# Reviewing a nanobody against pimeloyl-ACP methyl ester esterase

A helical aspartate, set between a nearby glutamate and a second aspartate, marks this site on pimeloyl-[acyl-carrier protein] methyl ester esterase from Alphaproteobacteria. The binder is a nanobody (VHH). All structures and outcomes here come from computation, and none from experiment.

Target sequence: MKVMLFHGWGFDASFWEGVVACLPAGSAIVACAERGYFGASVTEAWPEGPRAGTVAVGHSMGMLHLLADAPRDPPGAMLSINGFARFCAGPDFPAGVPGRLPTRMLARLETAPAEVLATFRAGQGEGAAGLAEPPPTIAGERLADDLCLLIDADMRAQWASFTGPKAALAGVDDALITRAHAFACFGDALRQIPGGHLLPLTAPRLCADAILALGAGL

Starting nanobody: QVQLQESGGGLVQPGGSLRLSCAASGRTFGLYKMSWFRQAPGKEREFVAVAKYGGGSTFYADSVQGRFTVSRDDAKNTVYLQMNSLKPEDTAVYYCAIFRRGLGGREIDYWGQGTQVTVSA

The two are predicted to dock like this:
């Protein structure tokens, strides 16, 4: 079984280490996208072969990256963990985050990227206290580019049009993405579980089990 | 290499319609904004319309609002401009333009070759 993992804003590929440790080491082929916020090279290399054999997984903003990539060469299945198909509120999407919040973050990134990142990571709820300090190198322009994605993207049509197996996990105590927000994106595919916005860190076994369940039919 | 190819331009009478297409190749542009600019003879190139990430959000120059519709098809890596109720002042070379970030200024990452639209009686 093949797995492709997309981390969220302000994190990196190492975010997935706990989940990967819960996957079958001898039979799971795992690749992680890397957005390069901390100096690593940007990569989005999928497991070799047809994507129809791959479970693609997005955490938080990583779900927007997955949905933006999917139309051209869809995966076999999709899993959202603490994710969304649209982040900011709008006239036809009242459940989203007020747009002024990420817009203020974007303005502050120009002069204080480390402070914006530290505040963001501290505000993640359960699991945030256990986060290692980010590397001292911060690619502020990559953070800003992806924050523009959070502000402006609407990938609900891409989620709706995907015909393969799909599911969404949300934390009951997620302080960033409310139940109403997640439900407005994912509807009946949504399942709430105990935890906050960092389910891959606080409930890695449950995340891995959801991946394996989706992959069983591929 | 990235290539942008516009098509659909031509000669049309006032009140007529045209649909422009811009097919992109060489990479996937799902994480980019796709837009149209135009340049009339003797004038500077000006913004026309943009389809933001995913295509659910759009923005138009005042001069075309209500007459032009921008859309995108990310499966085909293509952006479209439906131009209705055309006026002689819409006569220009139309360029597709693809870019990532618009906050603080316009940085266009890729430009097309342009397609001529001529509106005349």
């Amino acid at each position: 079984m093949k797995v492709m993992l997309f981390h969220g804003w302000g994190f990196d590929a190492s975010f997935w280490e706990g989940v990967v440790a819960c996957l079958p080491a001898g039979s799971a082929i795992v690749a992680c996208a890397e957005r390069g916020y901390f100096g690593a090279s940007v990569t989005e290399a999928w497991p070799e072969g047809p994507r129809a054999g791959t479970v693609a997984v997005g955490h938080s903003m990583g779900m927007l990256h997955l949905l933006a990539d999917a139309p051209r060469d869809p995966p076999g299945a999709m899993l959202s963990i603490n994710g969304f198909a649209r982040f900011c509120a709008g006239p036809d999407f009242p459940a989203g985050v007020p747009g002024r919040l990420p817009t203020r973050m974007l303005a502050r990134l120009e002069t204080a990227p480390a402070e914006v990142l530290a505040t963001f990571r501290a505000g993640q709820g359960e699991g945030a206290a256990g986060l290692a300090e980010p590397p001292p190198t911060i690619a502020g322009e990559r953070l800003a580019d992806d924050l523009c994605l959070l502000i402006d993207a609407d990938m609900r049509a891409q989620w709706a049009s995907f015909t393969g197996p799909k599911a969404a996990l949300a934390g009951v105590d997620d302080a960033l993405i409310t139940r109403a927000h997640a439900f407005a994106c994912f509807g009946d595919a949504l399942r709430q579980i105990p935890g906050g916005h960092l389910l891959p860190l606080t409930a890695p076994r449950l995340c891995a089990d959801a991946i394996l369940a989706l992959g069983a039919g591929l | 290499q990235v290539q942008l190819q516009e098509s659909g331009g031509g000669l049309v009478q006032p009140g007529g319609s045209l649909r422009l297409s811009c097919a992109a190749s060489g990479r996937t542009f799902g994480l980019y904004k796709m837009s149209w600019f135009r340049q009339a003879p003797g004038k500077e190139r000006e913004f026309v319309a943009v389809a933001k990430y995913g295509g659910g959000s759009t923005f138009y120059a005042d001069s075309v609002q209500g007459r032009f519709t921008v859309s995108r098809d990310d499966a085909k890596n293509t952006v479209y401009l439906q131009m209705n109720s055309l006026k002689p002042e819409d006569t220009a070379v139309y360029y597709c333009a693809i870019f990532r970030r618009g906050l603080g200024g316009r940085e266009i990452d890729y430009w097309g070759q342009g397609t001529q639209v001529t509106v005349s009686a």

Numbering runs sequentially along each chain, without an antibody numbering scheme.

That aspartate is the target's D145, with E141 and D146 beside it, and the binder's R100 and R101 in CDR3 face this acidic patch. Further along, the binder's K33 and K52 form salt bridges with target D152, while its Y53 rests on target L149, D152 and A153. Binder L31 lies against target H65, A68 and L149, and framework residues D74 and A75 meet target P71.

## G55E and F99G

With G55E and F99G installed, the nanobody is predicted to be a better binder than the start. In CDR2, G55 has no steady contact, whereas E55 makes a backbone-to-backbone hydrogen bond with target D154 and leans on target A157. Position 99 in CDR3 stays off the target before and after.

Elsewhere, binder N77 settles against target R72, and binder R101 gains a hydrogen bond to the backbone of target E141. The loops may simply sit better, though neither swap can take the credit alone. Both carry forward.

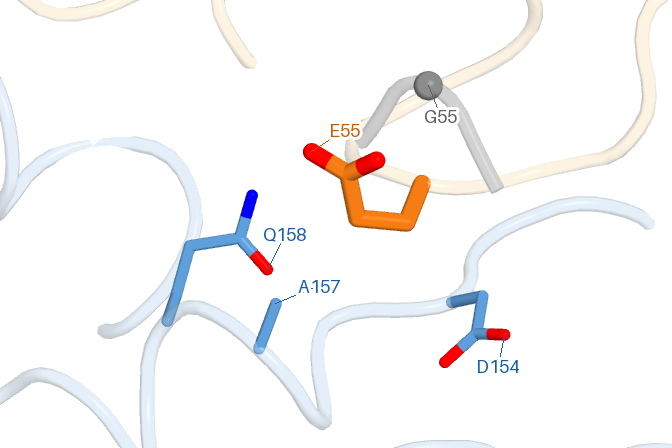
G55E near target D154, A157 and Q158, with the old side chain in gray, the new one in orange and target residues in blue. Here and below, any dashes link polar atoms that lie close in one sampled model; the text counts only contacts that most of the models share.

## K33L and I108P

Honestly, the K33L/I108P mutant looks like an improvement in the model. Leucine at CDR1 position 33 gives up the salt bridge with target D152 and makes no steady contact in return. Neither isoleucine nor proline at CDR3 position 108 holds on to the target.

Binder R106 now forms a salt bridge with target D145, while R101 loses its recent backbone hydrogen bond. A shift in CDR3 could explain the gain, and the bridge from K33 appears dispensable. This becomes the best design so far.

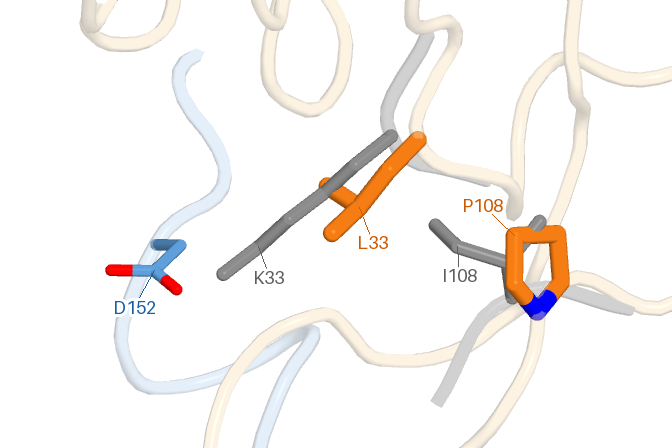
K33L and I108P, shown with target D152.

## Y53N and G54D

Y53N with G54D: predicted binding deteriorates sharply versus the best design so far. The mutant has no reliable docked position, so only the old contacts can guide us. In CDR2, Y53 spreads its ring over target C148, L149, D152 and A153, and G54 grazes target D154, M155 and Q158.

Asparagine cannot cover the same surface, and aspartate adds a side chain where there may be little room. Either could be responsible, and neither is kept.

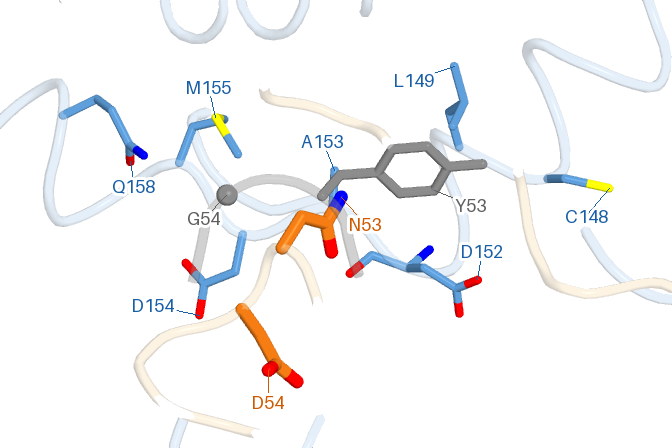
Y53N and G54D beside target C148, L149 and the stretch from D152 to M155.

## E55S and P108Y

For the E55S/P108Y mutant, the computed affinity holds steady. Binder S55 keeps the backbone hydrogen bond with target D154 but loses the glutamate's packing against D154 and A157. Tyrosine at 108 stays clear of the target, as proline does.

A backbone bond needs no particular side chain, which may be why serine is tolerated. The best design so far retains E55 and P108.

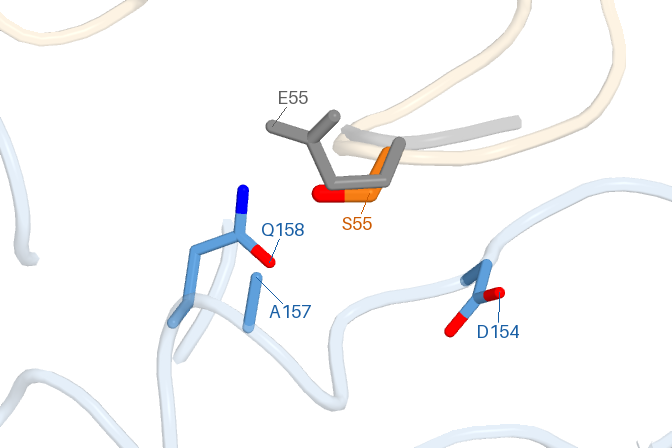
E55S next to target D154, A157 and Q158.

## R100K and R101Y

Against the target, the R100K/R101Y mutant is predicted to perform far worse than the best design so far. Binder K100 still lies against target D145, but loses arginine's salt bridge with D146 and hydrogen bond to the D145 backbone. It also remains near the like charge of target R35.

Binder R101 bridges target E141 and D145 and lies along A144 and C148, whereas Y101 only brushes C148. Binder Y53 slips off C148 too. Losing charge pairs across the acidic patch is the likely cost, and both arginines stay.

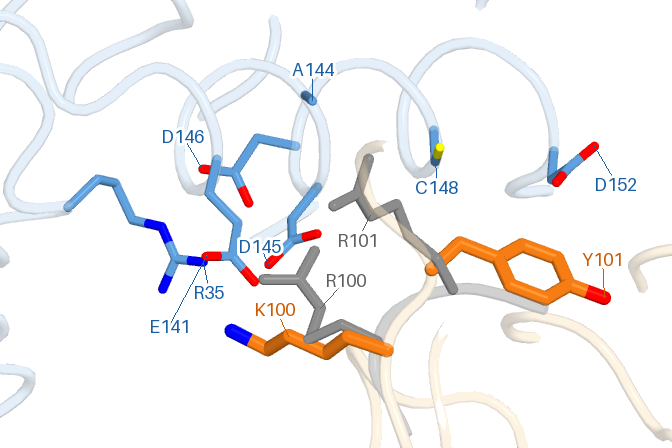
R100K and R101Y among target R35, E141, D145, D146 and their neighbors.

## G56K and R101Y

Under G56K and R101Y, modelled binding is much worse, and no dependable complex emerges. Binder G56 in CDR2 only skims target D152 and D154, so a lysine might seem well placed to reach an acid. Any such benefit is invisible alongside a tyrosine that cannot replace the salt bridges of R101. The pair is dropped.

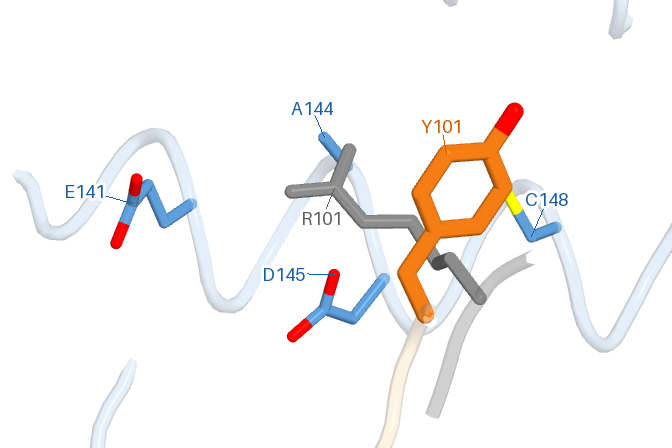
R101Y facing target E141, A144, D145 and C148.

## Y53L and R100N

With Y53L and R100N installed, the nanobody is expected to be a far inferior binder, and its placement is uncertain. Leucine keeps position 53 hydrophobic but lacks the broad ring that covers target C148 and L149. Asparagine at 100 is short and neutral, unable to form a salt bridge with target D146. Both losses could matter, and neither swap survives.

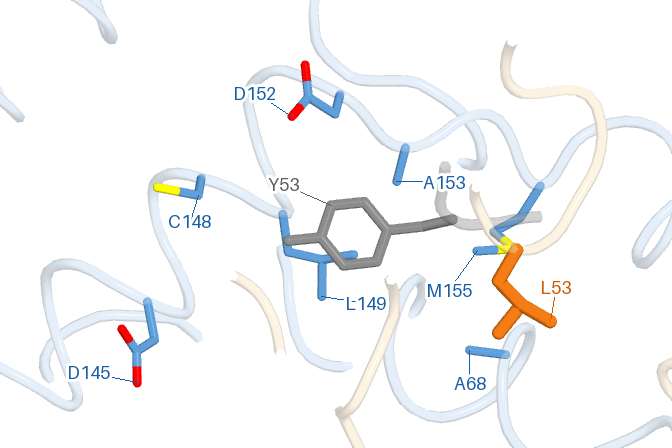
Y53L amid target C148, L149, D152, A153 and nearby residues.

## T28N and R101K

The T28N/R101K mutant honestly looks like a long step backward in the prediction. In CDR1, T28 rests on target D69, while N28 hydrogen-bonds to D69, including its backbone, and reaches target R72. Binder K101, however, makes only glancing contact with target D145, and the salt bridges are gone.

Binder Y53 also leaves target C148, and R100 loses its backbone hydrogen bond. Positive charge alone seems insufficient at 101, perhaps because arginine's flat, forked tip can span neighboring acids. Both swaps are set aside.

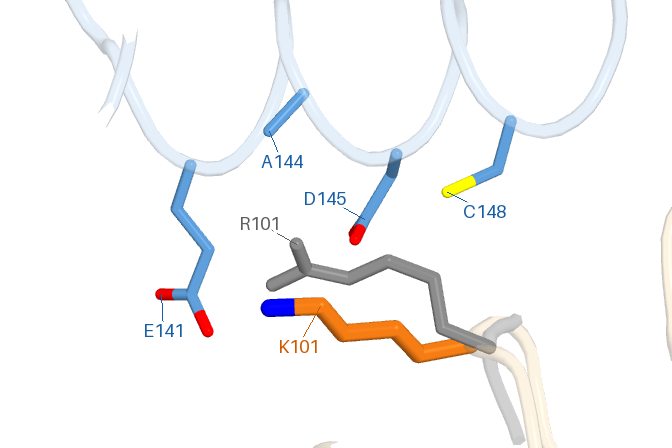
R101K opposite target E141, A144, D145 and C148.

## G56H and R100H

G56H with R100H: computed binding falls far below the best design so far, with no trustworthy arrangement of the chains. Histidine is shorter than arginine and mostly neutral, so it is an unlikely substitute for binder R100 against target D145 and D146. A ring at 56 might also crowd target D152 and D154. Neither swap is taken up.

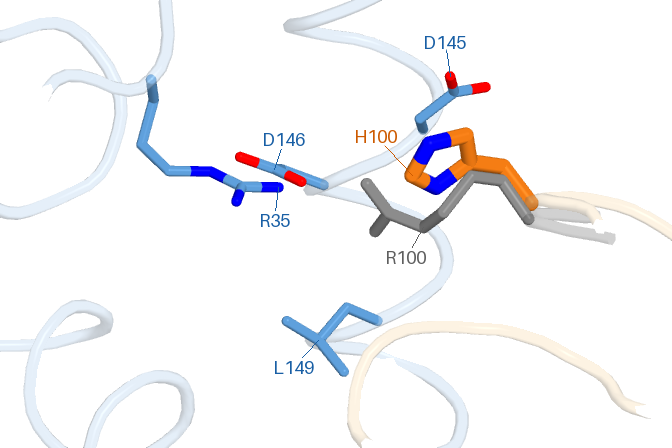
R100H near target R35, D145, D146 and L149.

## T58A and G102L

For the T58A/G102L mutant, the predicted affinity improves. Neither position 58 in CDR2 nor 102 in CDR3 contacts the target steadily, before or after, and binder L31 actually loses its contact with target A68. The contacts do not explain this gain, although an effect on loop shape is conceivable. Both swaps join the best design so far.

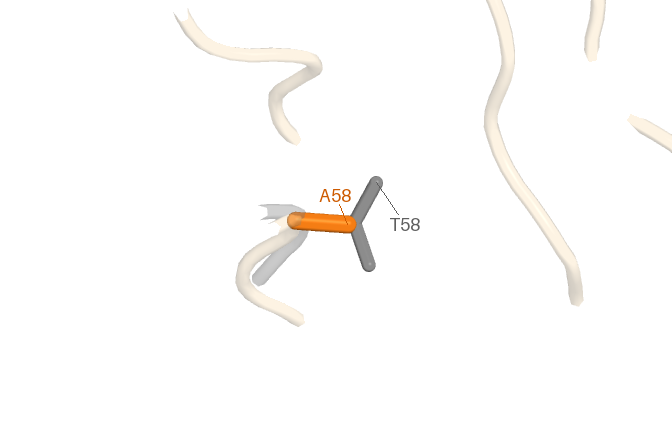
T58A, with no target residue close enough to be drawn.

## G54S and R106T

Against the target, the G54S/R106T mutant performs far worse in the model and finds no convincing fit. Binder R106 now bridges both target E141 and D145, which a short, neutral threonine cannot do. Serine is a small addition at 54, but that turn may need glycine's backbone freedom. The two effects cannot be separated, and the design is unchanged.

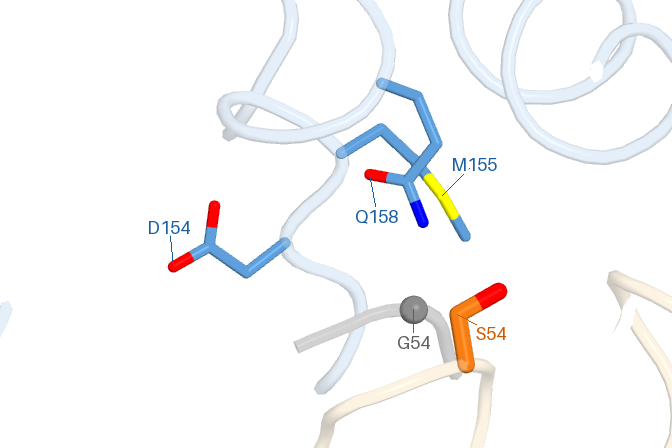
G54S beside target D154, M155 and Q158.

## L31F and Y53S

Under L31F and Y53S, predicted binding is far worse. Binder F31 keeps leucine's contacts with target H65 and L149, adds R35, M61, L64 and A68, and makes a backbone hydrogen bond to R35. Binder S53 merely grazes target A68 and M155, giving up tyrosine's packing and its backbone bond with D154.

The nanobody appears to shift. Its R27, Y32 and L33 gain contacts with target E44, R35 and L149, respectively. Meanwhile its K52 and D74 lose packing on target D152 and P71, and R100 loses its backbone bond. The new contacts apparently cannot offset those lost, and both swaps are discarded.

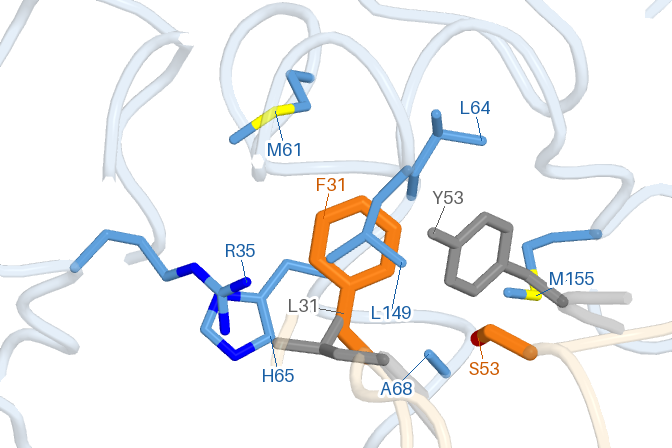
L31F and Y53S with target R35, M61, L64, H65, A68, L149 and M155.

## G54M and R106F

With G54M and R106F installed, the nanobody should be a much weaker binder, as computed, and it does not dock reliably. Methionine adds bulk where binder G54 skirts target D154, M155 and Q158. Phenylalanine at 106 has size but no charge to offer target E141 and D145. Neither goes forward.

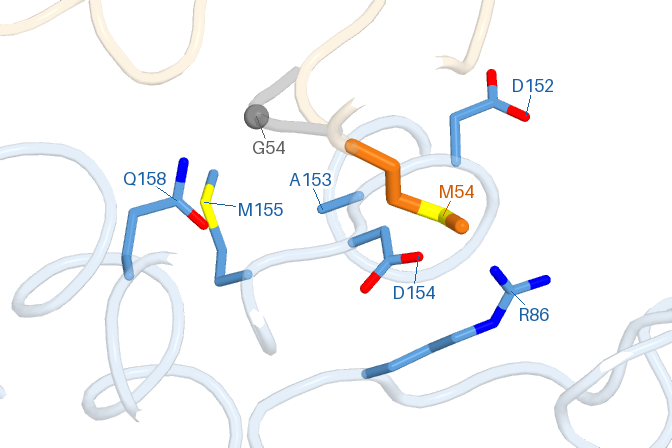
G54M laid onto the earlier design's pose, near target R86, D152 to M155 and Q158.

## G54S and R101H

Honestly, the G54S/R101H mutant looks like a large predicted setback, again without a credible complex. This time binder R106 remains, but histidine at 101 probably lacks the reach and charge to bridge target E141 and D145. Serine at 54 is once more paired with a lost arginine, so its own cost stays unknown. Both are left out.

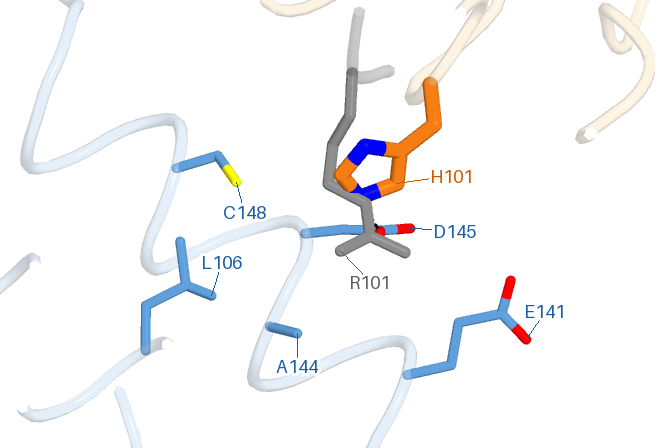
R101H with target L106, E141, A144, D145 and C148.

## Y53N and R101G

Y53N with R101G: modelled binding deteriorates steeply, and the binding position is unresolved. Binder Y53 and R101 both rest on target C148, between them covering the surface from E141 to A153. Asparagine and glycine presumably leave much of it bare. The best design so far stands.

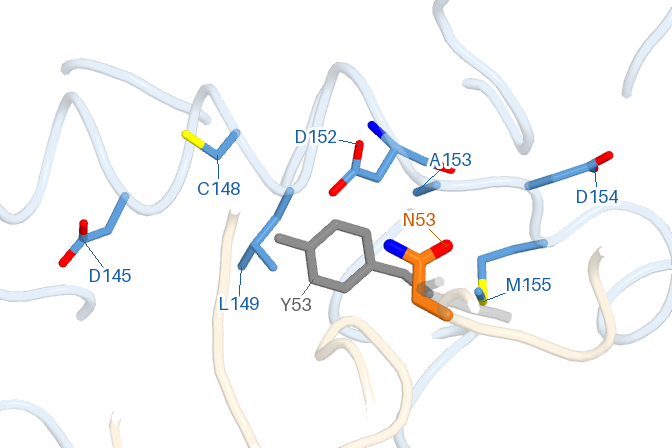
Y53N near target D145, C148, L149 and D152 to M155.

## G30Y and R101W

For the G30Y/R101W mutant, the expected affinity declines heavily, with no well-defined docking. Binder G30 in CDR1 lightly touches target A68 and M155, where a tyrosine may not fit. Tryptophan at 101 could in principle cover target A144 and C148, but cannot form salt bridges with the acids. Neither swap is retained.

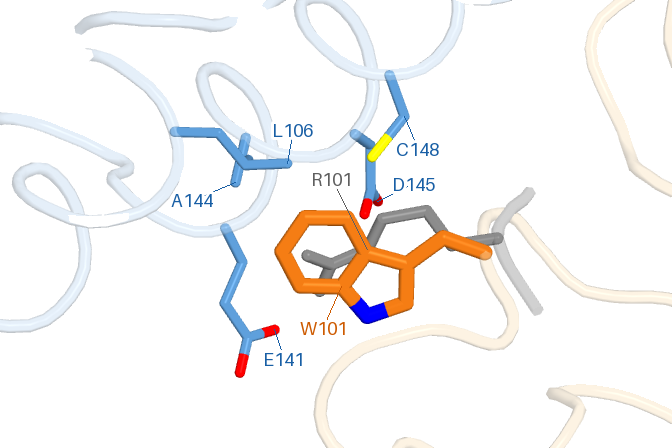
R101W against target L106, E141, A144, D145 and C148.

## Y53W and G54K

Against the target, the Y53W/G54K mutant is computed to perform far worse, and no firm placement appears. Tryptophan keeps binder position 53 aromatic but may not match tyrosine's fit over target L149 and A153. Lysine at 54 could complement target D154 in charge, yet glycine's small size may matter more. Both are passed over.

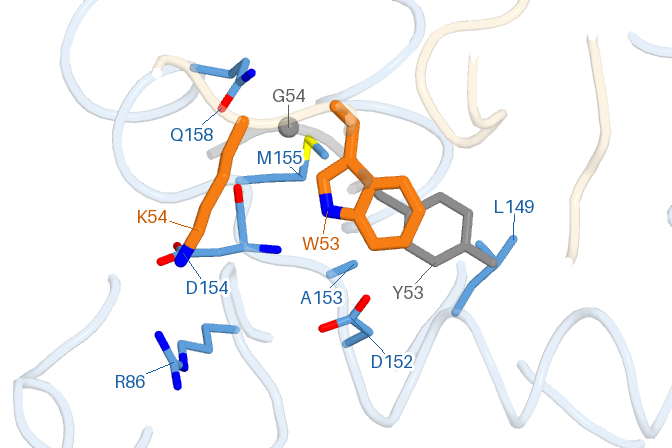
Y53W and G54K near target R86, L149, D152 to M155 and Q158.

## The resulting design

The best design overall carries K33L, G55E, T58A, F99G, G102L and I108P. It is predicted to bind far better than the start, with a confidently modelled interface.

Final nanobody: QVQLQESGGGLVQPGGSLRLSCAASGRTFGLYLMSWFRQAPGKEREFVAVAKYGEGSAFYADSVQGRFTVSRDDAKNTVYLQMNSLKPEDTAVYYCAIGRRLLGGREPDYWGQGTQVTVSA

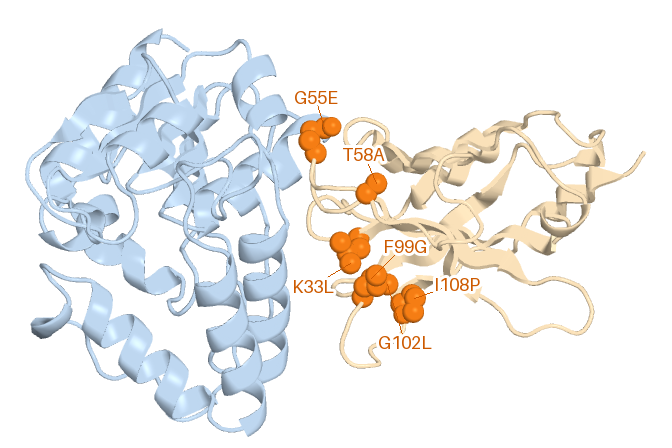
The whole complex, with the target in pale blue, the binder in pale orange and side chains that differ from the start as orange spheres.

## What this target wants

The predictions favor arginine at binder positions 100, 101 and 106, facing target E141, D145 and D146. They also favor tyrosine at 53 across target C148, L149, D152 and A153, with glycine beside it at 54. Every mutant altering one of these positions fares far worse, although swaps always come in pairs and individual costs remain inferred.

Around that core, the favored design keeps K52 paired with target D152, L31 on target H65 and L149, and framework D74, A75 and N77 against target P71 and R72. Position 55 contributes a backbone bond to target D154, with either glutamate or serine.

The predictions argue against trading the arginines for neutral or aromatic residues, or even for lysine at 100 and 101. Replacing Y53 or enlarging G54 looks risky, as, less clearly, does enlarging G30 or G56. The modelled gains come from positions that begin with no steady target contact, together with the expendable K33, so the surroundings of the core look the most promising place to explore.